# Changing the side chains of a minibinder for a DUF1330 protein

The target is a bacterial DUF1330 domain-containing protein.

Target sequence: MITLIESELQRFAAVEDDRPIVMLNLLRFRPDGGRARYDDYIAAVGPLLGRYGAELVYVGEGLPALSAEEGQAWDMVALVRYPSRKAFTDMVADPDYDEKAGHLREAALVEAVLQPTYAAA

Starting minibinder: HLSPEERLRAEIERYLYYSISVFETYMAYLRQRKENELPPGASEEARAEAERELEETRARAFEIFKKEVLEEVERML

The predicted pose of the binder on its target:
Amino acid sequence: MITLIESELQRFAAVEDDRPIVMLNLLRFRPDGGRARYDDYIAAVGPLLGRYGAELVYVGEGLPALSAEEGQAWDMVALVRYPSRKAFTDMVADPDYDEKAGHLREAALVEAVLQPTYAAA
Amino acid sequence: HLSPEERLRAEIERYLYYSISVFETYMAYLRQRKENELPPGASEEARAEAERELEETRARAFEIFKKEVLEEVERML
Repeated sequence: MITLIESELQRFAAVEDDRPIVMLNLLRFRPDGGRARYDDYIAAVGPLLGRYGAELVYVGEGLPALSAEEGQAWDMVALVRYPSRKAFTDMVADPDYDEKAGHLREAALVEAVLQPTYAAA
Repeated sequence: HLSPEERLRAEIERYLYYSISVFETYMAYLRQRKENELPPGASEEARAEAERELEETRARAFEIFKKEVLEEVERML
């Protein structure tokens, strides 16, 4: 599953807290071009991230996991910092996201985790 | 106290700052990924081919990025 969990998104959006959010992305690419489609996704979504003040804080190539449950192998790990919960929810609700970027993300990935966090420091 | 023109300029500059930062961070990742694919002692031919592939990927990504940035700045004006 790589689409947002609607009930969790609703709970996430309902929290009245303006702290920045760091989204952990754990990504596994579709064979036959998924990685290249994700490169295209980043190029397309980057300006949208800019509209909402988001930053790509970290991006790394996944190496074989040293400890994991079955299916928890990831090709890429990324951390994206949004200035607030609202910035993220506004971005994914923006019609431009679906039109320009979201379909590329879905076409790139076999599986993904999108885990919101608060940074400790 | 900012004028409407000054506020628009600041908004565009902020947009550009964040958009360019995302693009440049990802391009640095692509370069590192390409370099990691080369074994130590790779031939000059292998290195040249890797560089051509990287440049092709960067060029395609830049055209997508440029198109979207130009459209957004036009919308903001």

All structures and outcomes here are computed predictions, plausible but never checked by measurement.

## Ala61 to Leu, Glu68 to Met

Is predicted binding lower or higher after changing the binder's alanine 61 to leucine and glutamate 68 to methionine? Higher. Ala61 only grazes target Ala43, whereas leucine rests against Asp39, Asp40 and Ala43. Met68 gives up a salt bridge to target Lys100 but still touches it and Pro47, and adds Ala44. Binder Leu30 also reaches target Asp39. Fuller packing along the target helix probably explains the pair's gain, and this mutant becomes the incumbent, the design to beat.

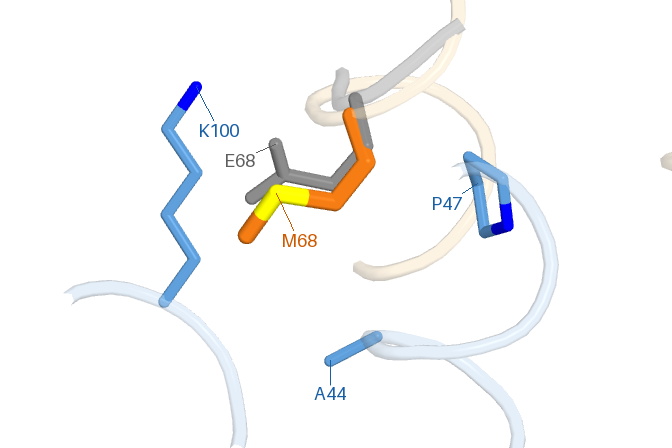
Glutamate 68 (old side chain, gray) to methionine (new, orange), with target Ala44, Pro47 and Lys100 in blue. Here and below, any dashes link polar atoms that lie close in one sampled model; a bond that most other predictions lack is treated as absent in the text.

## Ser19 to Ala, Tyr26 to Leu

Is the mutant with serine 19 to alanine and tyrosine 26 to leucine a poorer binder than the incumbent? Yes, it is predicted to be poorer. Position 19 hardly meets the target either way. Tyr26, however, hydrogen-bonds to target Asp39 and nestles against Ile42, Leu56, Val59 and Met76. Leucine reaches only Ile42 and Ala43, probably leaving that hydrophobic patch underfilled.

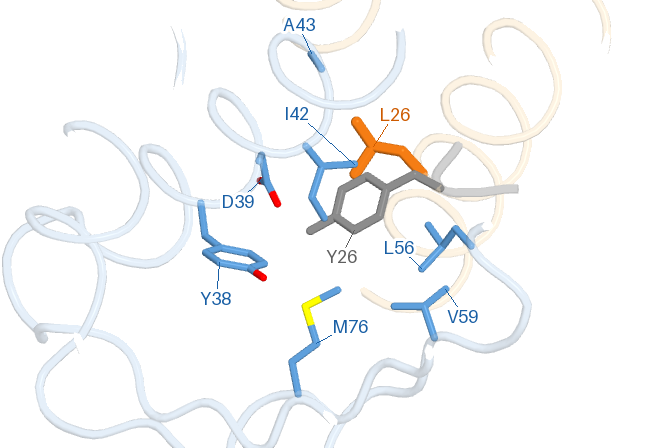
Tyrosine 26 to leucine, with target Asp39, Ile42, Ala43 and Met76.

## Tyr26 to Phe, Phe65 to Tyr

After tyrosine 26 to phenylalanine and phenylalanine 65 to tyrosine, how well is the design expected to bind? Probably less well than before. Lacking the hydroxyl, Phe26 loses the hydrogen bond to target Asp39, and its Val59 contact goes too. Either ring at 65 touches target Pro47, so position 26 is the likelier cause.

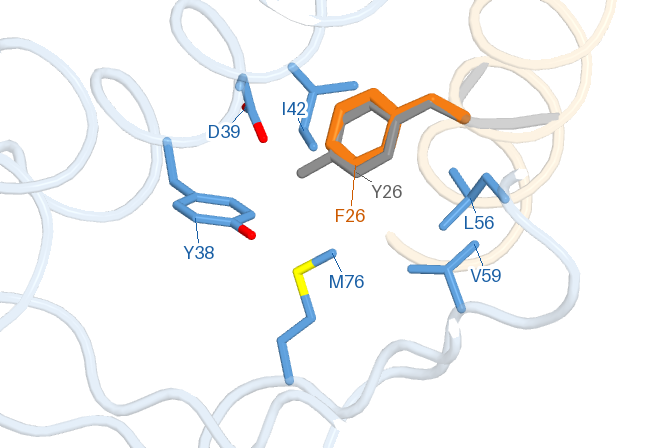
Tyrosine 26 to phenylalanine, with target Asp39, Ile42 and Val59.

## Ser19 to Val, Leu30 to Arg

Would I regret ordering serine 19 to valine with leucine 30 to arginine? Probably; predicted binding gets worse. Arg30 gains a salt bridge to target Asp39, and Val19 still only skims the surface. But binder Tyr18, Val22 and Tyr26 lose touch with target Gly50, Gly46 and Met76 respectively, suggesting that their helix sits less snugly.

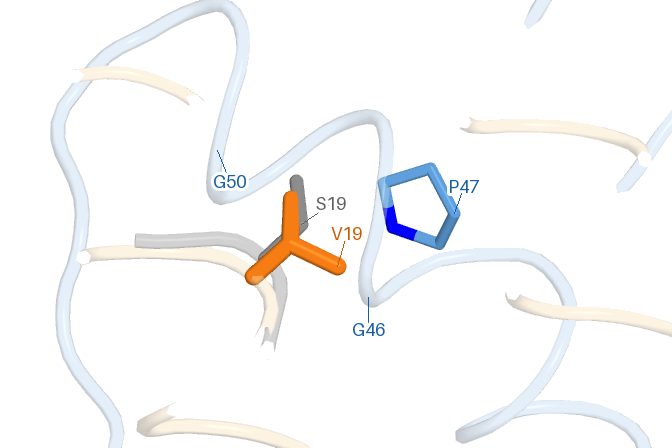
Serine 19 to valine, with target Gly46, Pro47 and Gly50.

## Tyr29 to Ile, Arg33 to Asn

Can tyrosine 29 to isoleucine with arginine 33 to asparagine be considered beneficial? No, the pair is predicted to be highly detrimental. Tyr29 lies across target Val59, Gly60, Glu61 and Met76 and hydrogen-bonds to Glu61, while isoleucine keeps only Val59. Asn33 forfeits the salt bridge to target Asp39. Either loss could contribute.

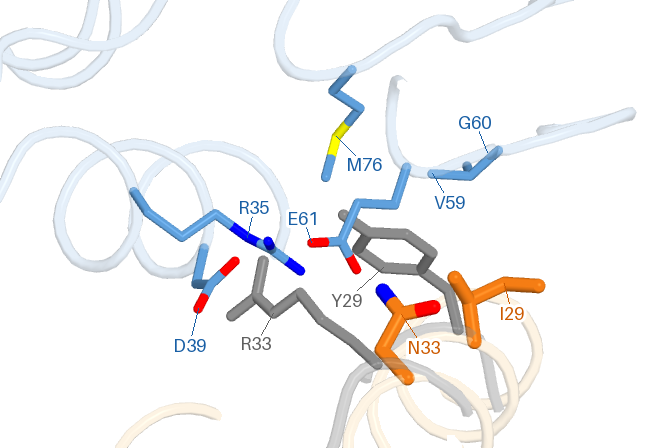
Tyrosine 29 to isoleucine and arginine 33 to asparagine, with target Asp39, Val59 and Glu61.

## Lys34 to His, Met68 to Glu

Does the mutant with lysine 34 to histidine and methionine 68 to glutamate bind more tightly or more loosely? Neither; it is predicted to bind about as well, and the incumbent stays. Neither residue at 34 makes lasting contact. Glu68 trades packing against target Ala44 for the Lys100 salt bridge. This hints that Leu61 mattered more earlier, although a new bridge from binder Glu37 to target Arg35 clouds the comparison.

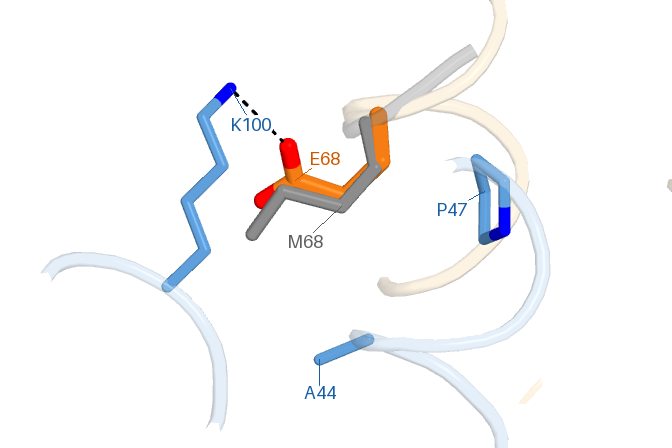
Methionine 68 to glutamate, with target Ala44, Pro47 and Lys100.

## Tyr18 to Asn, Glu72 to Asp

Is modelled binding lower or higher after tyrosine 18 to asparagine and glutamate 72 to aspartate? Higher. Tyr18 lies over target Gly50, Gly53 and Glu55. Asparagine keeps only Gly50 but hydrogen-bonds to its backbone, which glycine leaves accessible. Asp72 preserves the salt bridge to target Arg51, despite sitting near the like-charged Asp96. The new hydrogen bond may explain the gain, though neither change is tested alone. Both carry forward in the new incumbent.

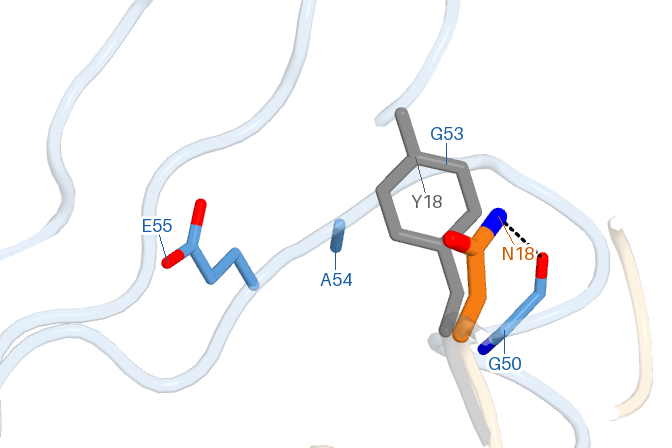
Tyrosine 18 to asparagine, with target Gly50, Gly53 and Glu55.

## Ser19 to Lys, Arg75 to Phe

Do serine 19 to lysine and arginine 75 to phenylalanine make a poorer binder? Yes, far poorer in the prediction. Lys19 hydrogen-bonds to the backbone of target Pro47, but binder Tyr15 leaves that proline and Asn18 loses its backbone bond, perhaps through crowding. Phe75 also drops the salt bridge to target Asp96 and finds no stable replacement.

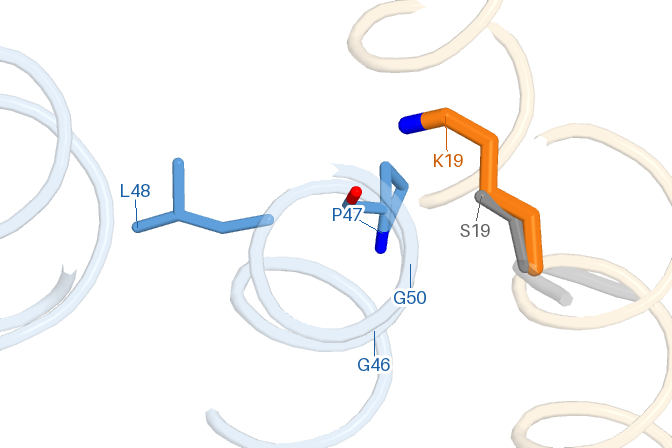
Serine 19 to lysine, with target Gly46, Pro47 and Gly50.

## Leu61 to Tyr, Asp72 to Pro

After leucine 61 to tyrosine and aspartate 72 to proline, how well is the design predicted to bind? Probably less well. Tyr61 retains leucine's contacts and adds hydrogen bonds to target Asp40. Pro72, though, loses the salt bridge to target Arg51, and proline tends to disrupt helices, which may outweigh those additions.

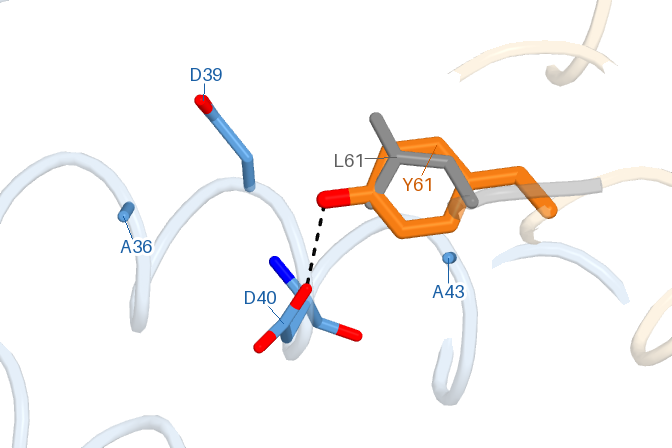
Leucine 61 to tyrosine, with target Asp39, Asp40 and Ala43.

## Tyr29 to Arg, Leu30 to Pro

Is tyrosine 29 to arginine with leucine 30 to proline an order I'd regret? Probably; computed binding gets much worse. Both positions disengage, abandoning the target strand around Val59 and the packing against Asp39. Arginine seems a poor substitute for the aromatic ring, and proline may distort the binder's first helix.

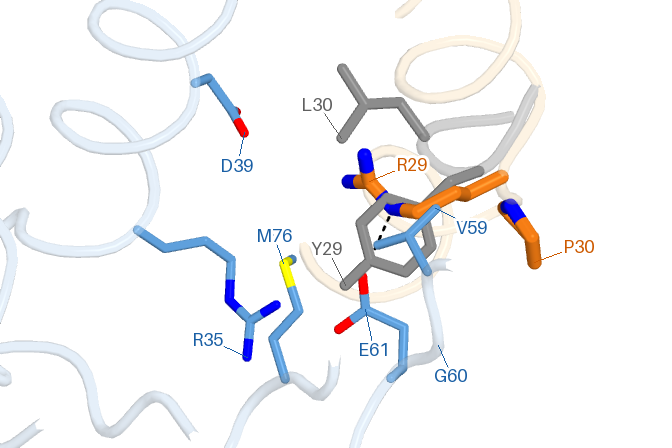
Tyrosine 29 to arginine and leucine 30 to proline, with target Asp39, Val59 and Glu61.

## Leu30 to Phe, Glu71 to Asp

Are leucine 30 to phenylalanine and glutamate 71 to aspartate beneficial for engaging the target? No, together they are predicted to be detrimental. Phe30 still leans on target Asp39, and Asp71 still pairs with target Lys100. The contacts do not explain this decline.

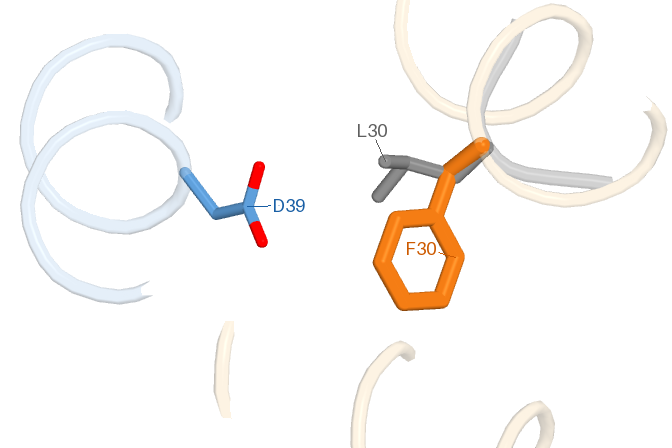
Leucine 30 to phenylalanine, with target Asp39.

## Tyr15 to Leu, Tyr26 to His

With tyrosine 15 to leucine and tyrosine 26 to histidine, is the mutant expected to bind more tightly or more loosely? More loosely, unfortunately. His26 keeps the hydrogen bond to target Asp39 but misses Leu56, Val59 and Met76. Leu15 merely brushes target Pro47 and Arg51, where tyrosine makes solid contact. The hydrogen bond apparently cannot make up for thinner packing.

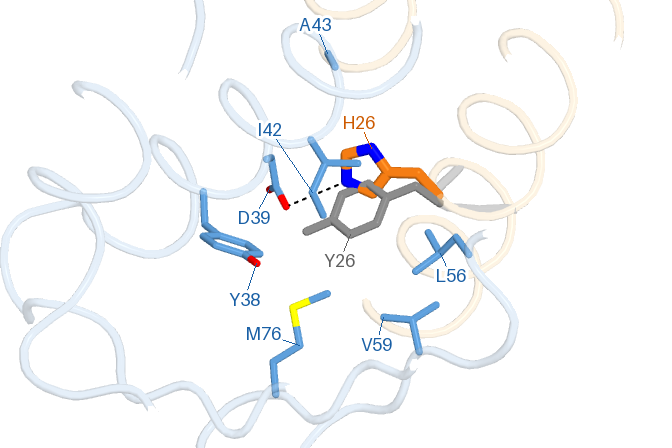
Tyrosine 26 to histidine, with target Asp39, Leu56, Val59 and Met76.

## Ser19 to His, Arg75 to Asp

Is predicted binding lower or higher after serine 19 to histidine and arginine 75 to aspartate? Much lower. Like lysine, His19 bonds to the backbone of target Pro47 while binder Asn18 loses its bond to target Gly50. At 75, attraction to target Asp96 becomes repulsion. Crowding and charge reversal are both plausible causes.

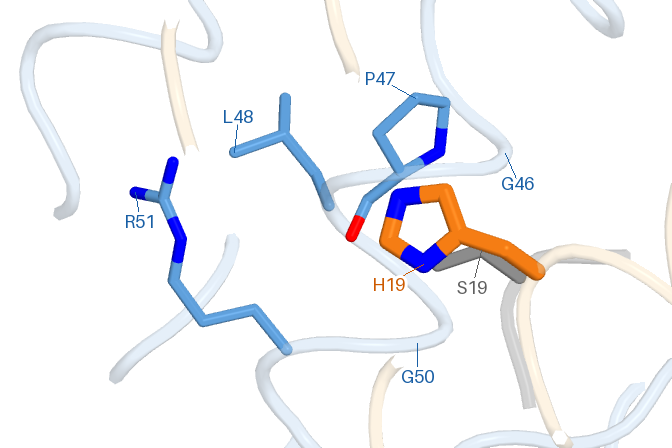
Serine 19 to histidine, with target Pro47 and Gly50.

## Tyr26 to Leu, Tyr29 to Trp

Is the mutant with tyrosine 26 to leucine and tyrosine 29 to tryptophan a poorer binder than the incumbent? Yes, it is modelled as far poorer. Leu26 again reaches only target Ile42 and Ala43. Trp29 touches target Arg35, Val59 and Met76 but loses Gly60 and the Glu61 hydrogen bond. The drop exceeds that of the earlier Leu26 mutant, suggesting that tryptophan adds its own cost.

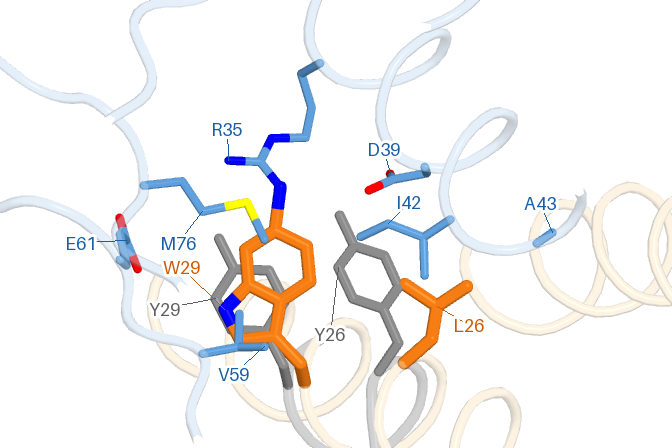
Tyrosine 26 to leucine and tyrosine 29 to tryptophan, with target Ile42, Val59 and Glu61.

## Tyr26 to Arg, Ile64 to Val

After tyrosine 26 to arginine and isoleucine 64 to valine, how well is the design expected to bind? Probably far less well. The model cannot place this mutant reliably, so its contacts are unknown. Arginine would bring charge to a largely hydrophobic patch, and valine would shorten a side chain that covers target Asp40, Ala43 and Ala44, but these explanations are conjecture.

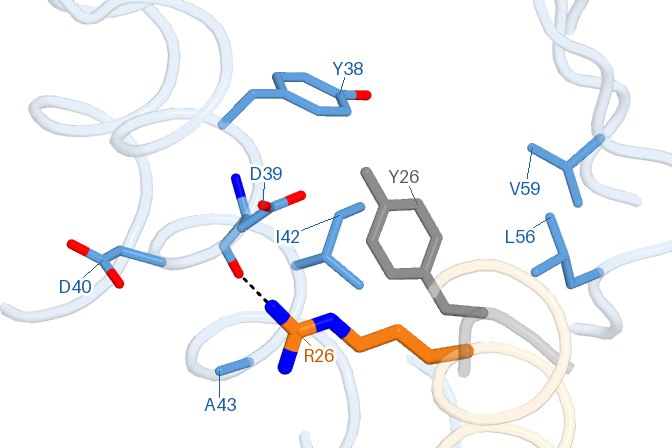
Tyrosine 26 to arginine, with target Asp39, Ile42, Leu56 and Val59.

## Tyr26 to Leu, Glu71 to Asp

Would I regret ordering tyrosine 26 to leucine with glutamate 71 to aspartate? Probably; modelled binding weakens. Asp71 holds the salt bridge to target Lys100, but Leu26 once more loses target Asp39, Leu56, Val59 and Met76. Binder Asn18 also loses its backbone hydrogen bond. Leucine is the recurring suspect, though Asp71 has appeared in another losing mutant too.

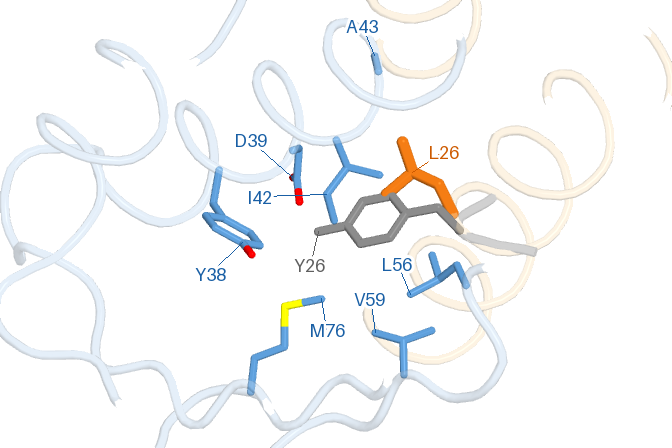
Tyrosine 26 to leucine, with target Asp39, Ile42, Leu56 and Met76.

## Arg33 to Gln, Phe65 to Asn

Can arginine 33 to glutamine with phenylalanine 65 to asparagine be regarded as beneficial? No, the predicted effect is detrimental. Gln33 avoids repulsion from target Arg35 but sacrifices the Asp39 salt bridge. Asn65 stays against target Pro47 and bonds to the Ala43 backbone, while binder Met68 slips off target Ala44. The lost bridge and smaller nonpolar surface may outweigh the gains.

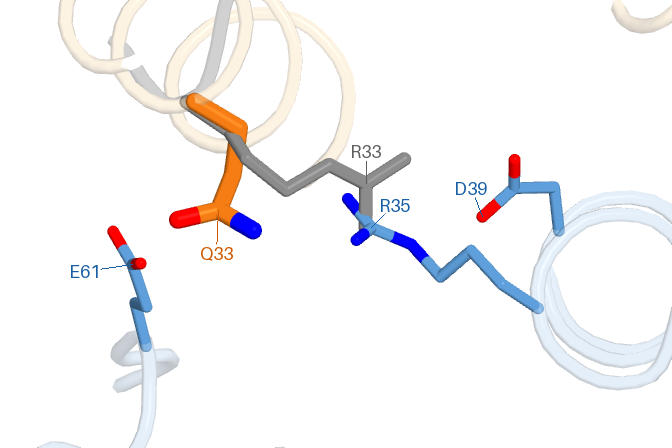
Arginine 33 to glutamine, with target Arg35, Asp39 and Glu61.

## Leu61 to Asn, Glu71 to Tyr

Do leucine 61 to asparagine and glutamate 71 to tyrosine make binding tighter or looser? Neither; predicted binding is about the same, so the incumbent stays. Asn61 still touches target Asp39 and Ala43, and swaps packing against Asp40 for a hydrogen bond. Tyr71 replaces the salt bridge to target Lys100 with packing there and a hydrogen bond to Asp96. These exchanges appear to balance.

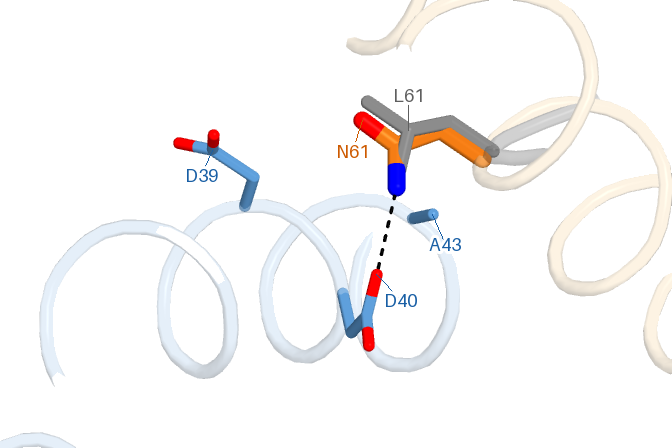
Leucine 61 to asparagine, with target Asp39, Asp40 and Ala43.

## The best design and what this target wants

The top-ranked design carries alanine 61 to leucine, glutamate 68 to methionine, tyrosine 18 to asparagine and glutamate 72 to aspartate. It is predicted to bind far better than the start, with a confidently modelled interface.

Final sequence: HLSPEERLRAEIERYLYNSISVFETYMAYLRQRKENELPPGASEEARAEAERELEETRARLFEIFKKMVLEDVERML

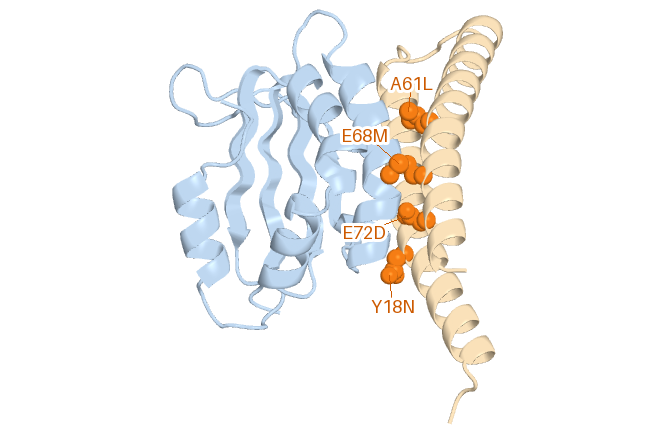
The final complex, with the target pale blue, the binder pale orange and side chains that differ from the start as orange spheres.

Because the changes come in pairs, lessons about single positions are inferences. On the binder's first helix, the predictions favor tyrosines at 26 and 29, whose rings cover the target's hydrophobic patch around Val59 and Met76 and which hydrogen-bond to Asp39 and Glu61. Every mutant replacing either ranks lower. They also favor Tyr15 against target Pro47, Asn18 at the target's Gly50 backbone, a small residue at 19, and Leu30 and Arg33 beside target Asp39.

On the second helix, the predictions favor nonpolar side chains at 61, 64 and 65, lying along the target helix from Asp39 to Pro47. Around them, binder Arg60, Glu71, Asp72 and Arg75 pair with target Asp40, Lys100, Arg51 and Asp96 respectively. There is some latitude here, since mutants with glutamate at 68, or asparagine at 61 alongside tyrosine at 71, hold level.

The predictions argue against bulk at 19, proline in either helix, and removing the positive charge at 33 or 75. They also discourage adding a hydrogen bond or salt bridge where it costs neighboring residues their existing contacts.